Q: A phenylalanine juts from a loop of the target, a DUF3795 domain-containing protein from Thermotogae. What does an 83-residue minibinder need to fit the surface around it?

Target: MRAYCGIDCFRCPVYIATVNNDDKLREETAKKWSKEINLEITAKDLVCYGCKSSQTWKMCRDCPFVKCCKGKGLDNCGECDSYPCAEINKFLKNLPEESAFLDQVHKQRFPD

Starting binder: SRFAGLEGASKSEIRSFLLDLADGLSPNDNIYEIAGQFYNFASKRMSFSTMEEFSAEMSRARSEDEMRERFRRFIRKNVHKIN

Computed backbone of the complex, before any changes:
Amino acid sequence: MRAYCGIDCFRCPVYIATVNNDDKLREETAKKWSKEINLEITAKDLVCYGCKSSQTWKMCRDCPFVKCCKGKGLDNCGECDSYPCAEINKFLKNLPEESAFLDQVHKQRFPD
Amino acid sequence: SRFAGLEGASKSEIRSFLLDLADGLSPNDNIYEIAGQFYNFASKRMSFSTMEEFSAEMSRARSEDEMRERFRRFIRKNVHKIN
Repeated sequence: MRAYCGIDCFRCPVYIATVNNDDKLREETAKKWSKEINLEITAKDLVCYGCKSSQTWKMCRDCPFVKCCKGKGLDNCGECDSYPCAEINKFLKNLPEESAFLDQVHKQRFPD
Repeated sequence: SRFAGLEGASKSEIRSFLLDLADGLSPNDNIYEIAGQFYNFASKRMSFSTMEEFSAEMSRARSEDEMRERFRRFIRKNVHKIN
């Protein structure tokens, strides 16, 4: 289940912990992501049923890709005629699988 | 997980459970929860290409009702591919 930014929610640790009520994974993820983002994230913060659902966590609520895609009526950033924009390129810097997915969506939508 | 009781279950038992789950889906069911639990369970028991098809079908849904219908169709089409 692909998010607006190309991440597959089925493989996201927040989503996996939420749907399985896995408190160990939730604690591990909170510690890991607090270091990577340099913010305090607690296990209580990590509840998300996917960014297209009604129950998301703060990173989805503040996500520029969610806001942009909803405003344009797009299923993901790959459907945007301006893909890849500077913002999505920065996000995908070390995410080759997600980048490949969005690239394929874009090629299908805007064939040359 | 709805699937916790299926550890060690036979192929026939798993197929029956999946068909009952698909047939019993209602608007009160959290399809985002069910789809995620199914994905995690089925990733050990179905081919990579079958699971990529599942992820693609869930991604195409524009509403929860459509996601439930796509989930029902996926299960009915693919339940025989369980290992």

A: That is target F10, which binder helices 2 and 3 meet. Every structure and binding outcome here is computed, not measured. Edited positions are always the binder's, and the residues they touch are the target's.

Q: Loop residue R62 forms a salt bridge with target D75. What would you expect R62H to do to binding?

A: Probably nothing, so the running best stays. Histidine hydrogen-bonds to D75, apparently a fair substitute.

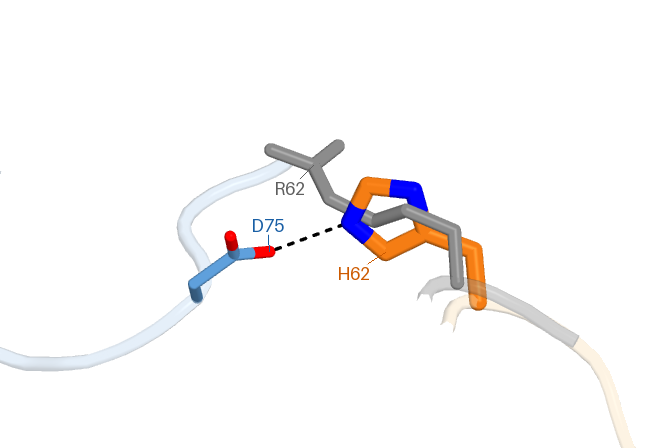
R62H beside target D75, with the old side chain gray, the new one orange and target residues blue. The close-ups each come from a single predicted structure, whose polar contacts are dashed; the description keeps to bonds found in a majority of the models.

Q: Y32 lies against target M1, Y49 and S53, G36's backbone bonds to Y15, and S59 bonds to R2. Is Y32N with G36I and S59A a gain?

A: No, predicted binding falls sharply, and no reliable pose emerges. Isoleucine may crowd Y15, but no edit is isolated.

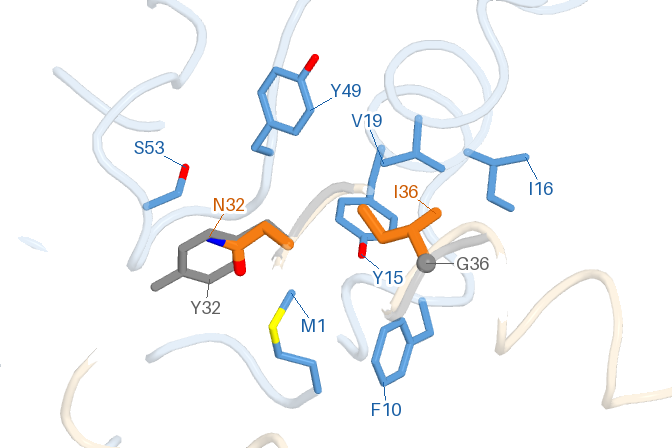
Y32N and G36I laid onto the earlier pose, near target Y15, V19 and Y49.

Q: Y39, in helix 2, touches target F10 and hydrogen-bonds to R11. True or false: Y39L binds about as well as the running best?

A: False; it is predicted to bind worse. Leucine still meets F10 but cannot bond to R11, and binder E52 and S55 lose polar links too, which may explain the drop.

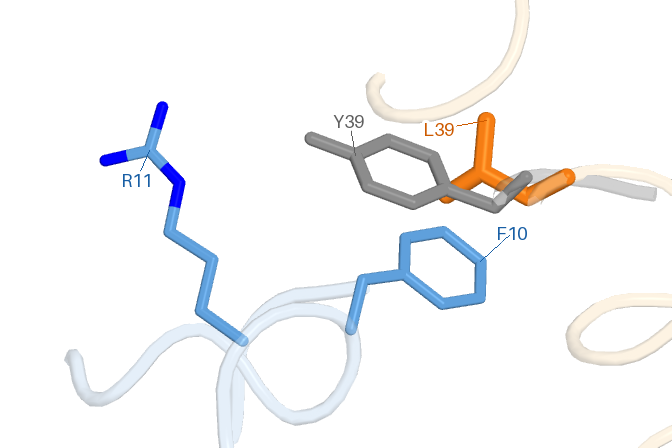
Y39L with target F10 and R11.

Q: E64, in helix 4, has no lasting target contact. What should E64D do to binding?

A: Probably strengthen it, and this becomes the running best. D64 has no steady partner either. Binder Y32, M58 and S59 gain packing while E52 and S55 lose polar links, leaving the cause unclear.

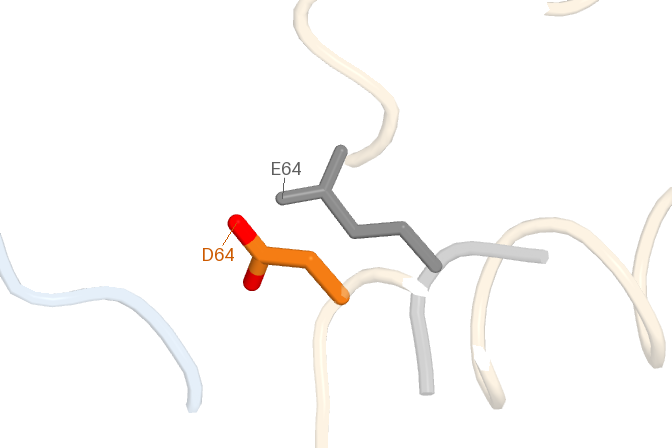
E64D, with no target residue close enough to draw.

Q: S55, in helix 3, bonds to target M1's backbone and touches F10. Does S55H count as a gain?

A: No, it loses predicted binding. Histidine keeps both contacts and adds R2 and D8, so perhaps the ring fits too tightly.

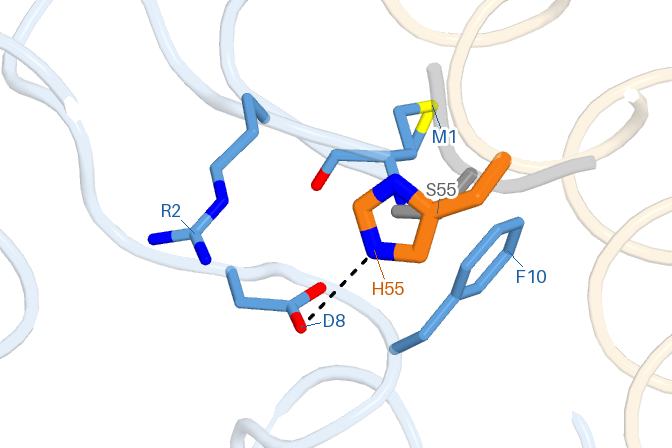
S55H among target M1, R2, D8 and F10.

Q: Nearby S59 bonds to target R2 and K52. S59W leaves binding about equal: true or false?

A: False; modelled binding is weaker. Tryptophan spreads across target M1 through Y4 and K52, but binder E33 and R62 lose contacts, suggesting that its bulk shifts the binder.

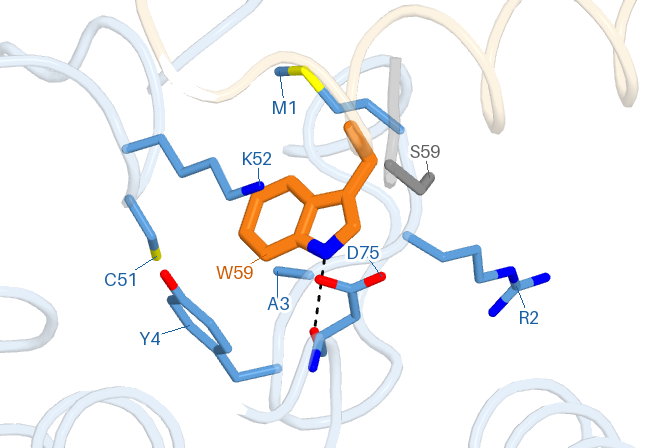
S59W with target M1, R2, Y4, K52 and D75.

Q: Y32, in helix 2, now rests against target M1, Y49, K52 and S53. What do you expect from Y32G?

A: Probably stronger binding, and the edit is carried forward. Glycine keeps only the backbone bond to Y15, while binder D64 gains hydrogen bonds to target S54. Removing the ring may let helix 4 settle against that loop.

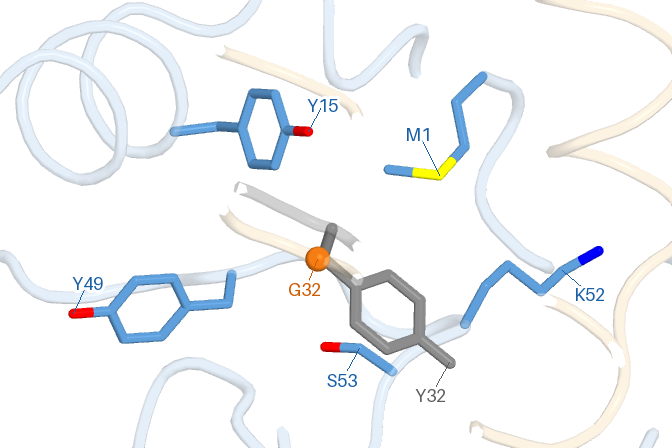
Y32G with target Y15, Y49, K52 and S53.

Q: Loop residue A61 only grazes target Y4 and K52. Should A61F be considered a gain?

A: No, the predicted loss is large. Phenylalanine reaches M1 and K52, but binder D64 and M67 lose packing on target S54 and S53, as though the ring props helix 4 away.

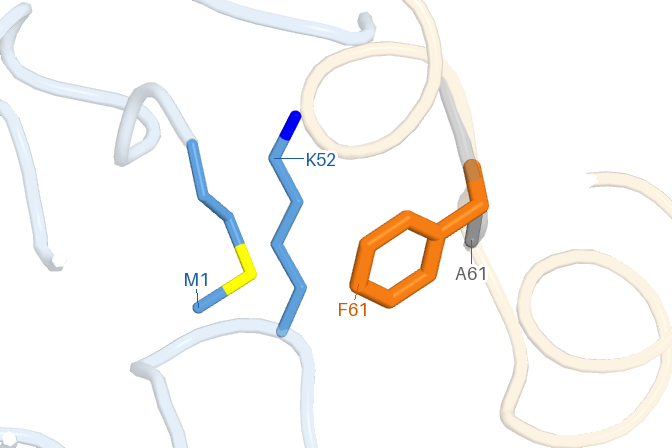
A61F beside target M1 and K52.

Q: G32 bonds to target Y15, A35 brushes F10 and Y15, and D64 holds S54. True or false: G32L, A35H and D64S together match the running best?

A: False; computed binding is far worse, with no dependable placement. Crowding along helix 2 or lost S54 bonds could each contribute.

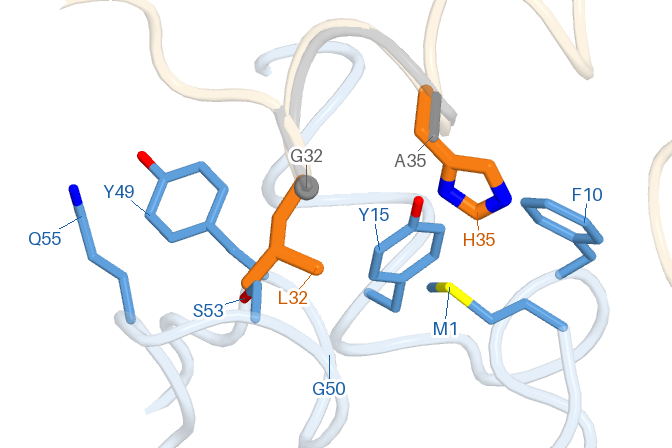
G32L and A35H laid onto the earlier pose, near target F10, Y15 and Y49.

Q: What would A61Q do, given alanine's faint contact with target Y4 and K52?

A: Probably weaken binding. Glutamine leans on K52, and binder M67 again loses target S53. Both larger replacements seem to disturb the neighbouring helix.

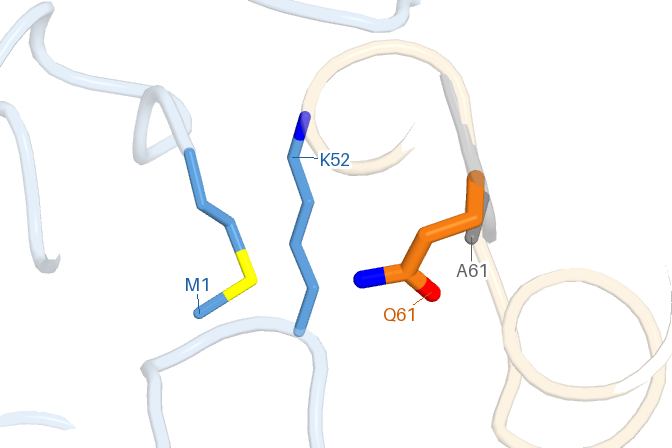
A61Q beside target M1 and K52.

Q: M67 itself, in helix 4, lies against target K52 and S53. Is M67F a gain?

A: No, predicted binding drops. The ring touches M1 and K52 but leaves S53; flexible methionine may follow this loop better.

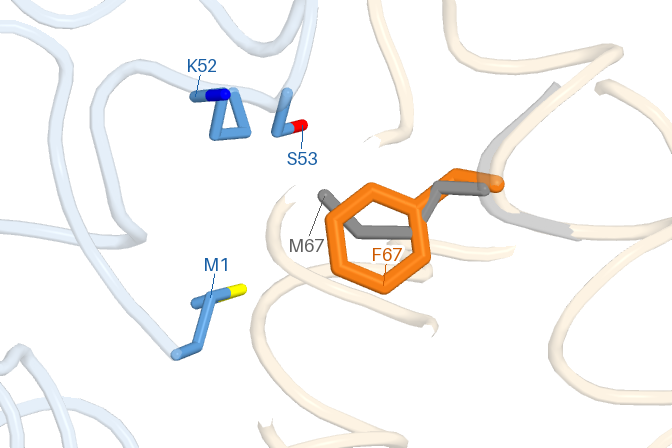
M67F with target M1, K52 and S53.

Q: G36 bonds to target Y15, R62 engages G73, L74 and D75, and D64 holds S54. Is it true that G36S, R62L and D64E together leave binding unchanged?

A: No, the candidate is predicted to bind far worse, in a different pose. S36 bonds to Y15 and Y49, L62 moves to F101, Q104 and V105, and E64 sits by the like-charged D75. Losing the polar anchors plausibly allows the shift.

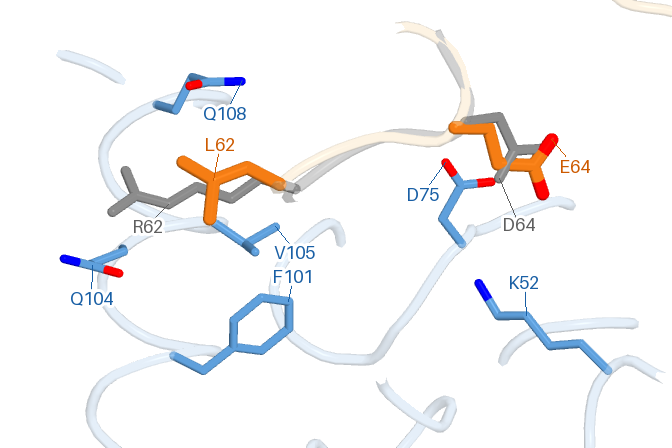
R62L and D64E near target D75, F101 and Q104, with the old binder laid onto the candidate's pose.

Q: Back at S55, which meets target M1 and F10, what should S55W do?

A: Probably weaken binding greatly. No convincing pose forms; taken with histidine, this suggests room for only a small side chain.

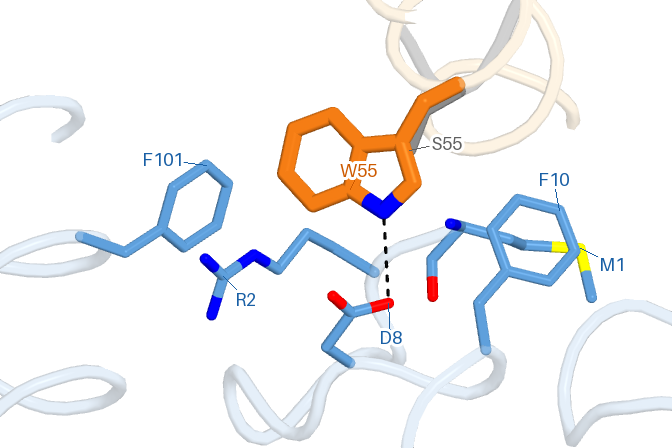
S55W with target M1, R2, D8 and F10.

Q: Q37, in helix 2, hydrogen-bonds to target V19's backbone. Does Q37W gain binding?

A: No, it is expected to lose binding. Tryptophan merely skims V19, and binder E33 loses its V19 contact, so the ring seems to sacrifice a bond for little packing.

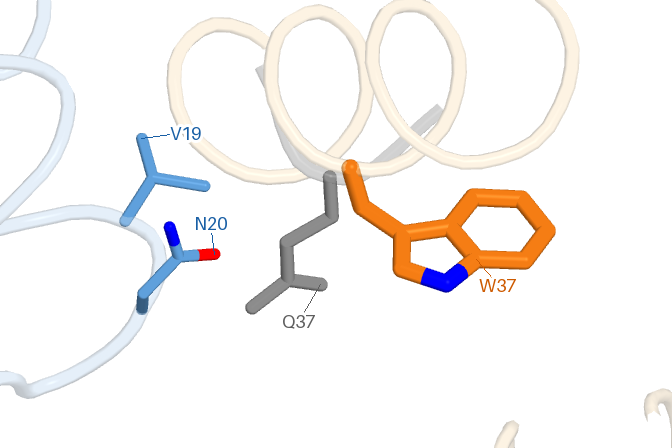
Q37W beside target V19 and N20.

Q: E33 touches target V19 and Y49, Y39 touches F10, and R62 pairs with D75. True or false: E33I, Y39W and R62H together bind like the running best?

A: False; predicted binding improves, and all three are kept. I33 covers T18, V19 and Y49, W39 rests on F10, and H62 packs and hydrogen-bonds with Y4 and D75. Binder N40, S63 and D64 also gain bonds. Isoleucine plausibly suits that largely nonpolar patch better than glutamate, but the credit cannot be divided.

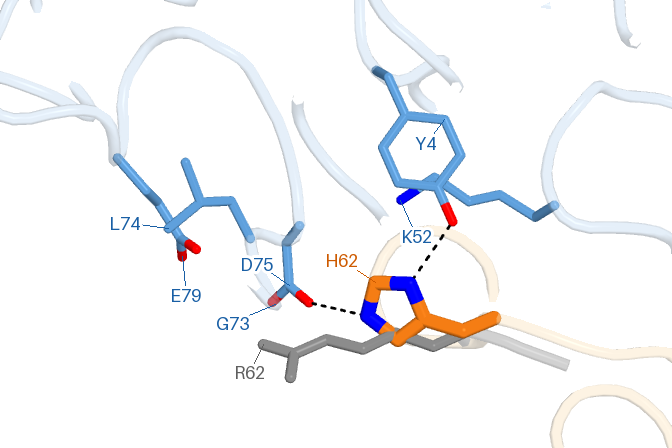
R62H with target Y4, L74 and D75.

Q: G36 meets target Y15 through its backbone. What would you expect of G36R?

A: Probably much weaker binding, and the binder finds no settled pose. Helix 2 likely passes too close to the target to admit arginine.

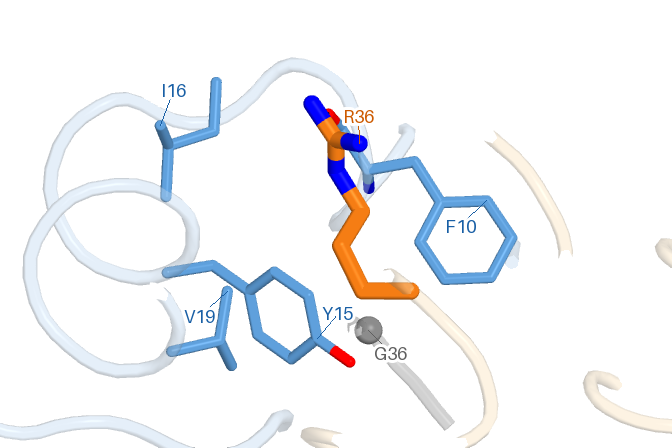
G36R with target F10, Y15, I16 and V19.

Q: I33 covers target T18, V19 and Y49, M58 touches M1, and D64 bonds to S53 and S54. Is I33R with M58I and D64P a gain?

A: No, modelled binding declines. R33 retains only Y49, I58 still meets M1, and P64 touches both serines without bonding. Lost packing and lost hydrogen bonds may both matter.

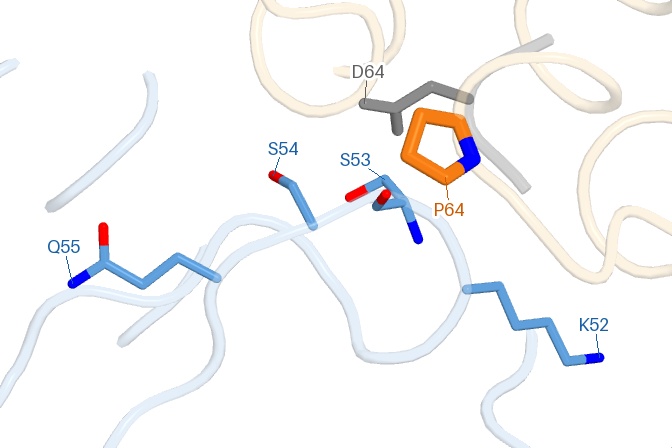
D64P beside target K52, S53, S54 and Q55.

Q: Loop residue N30 grazes target Y49 and Q55, G32 bonds to Y15, and S59 bonds to R2. True or false: N30P, G32N and S59A together are neutral?

A: False; predicted binding is far worse. P30 has no stable partner, N32 adds Y49 and S53, and A59 loses the R2 bond. Binder I33, N40 and S63 also lose contacts, suggesting a broader disturbance.

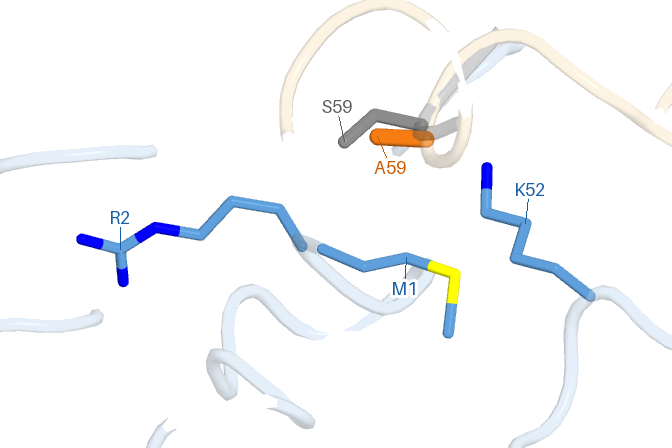
S59A with target M1, R2 and K52.

Q: Which design comes out best?

A: The one carrying Y32G, E33I, Y39W, R62H and E64D. Its interface is confidently modelled, and it is predicted to bind far better than the start.

Best design: SRFAGLEGASKSEIRSFLLDLADGLSPNDNIGIIAGQFWNFASKRMSFSTMEEFSAEMSRAHSDDEMRERFRRFIRKNVHKIN

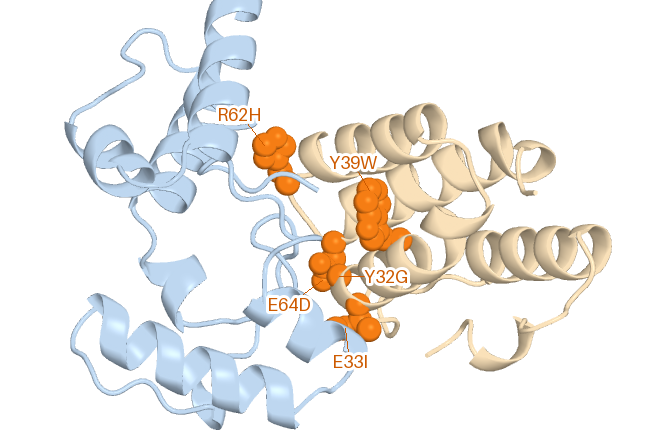
The whole final complex, target pale blue and binder pale orange, with side chains that differ from the start as orange spheres.

Q: So what does this target want from a binder?

A: Along helix 2, the predictions favor glycine at 32 and 36, where the backbone bonds to target Y15, and a nonpolar residue at 33 against T18, V19 and Y49. Aromatics at binder 39 and 54 cover target F10.

Elsewhere they favor small serines at 55 and 59, bonding to the backbone of target M1 and R2, and methionines at 58 and 67 for packing. Histidine or arginine at 62 suits target D75, while aspartate at 64 bonds to S53 and S54.

They disfavor bulk at binder 36, 55, 59 and 61, the aromatic swaps at 37 and 67, and leucine at 39. A larger side chain here often adds contacts of its own while lowering predicted binding overall.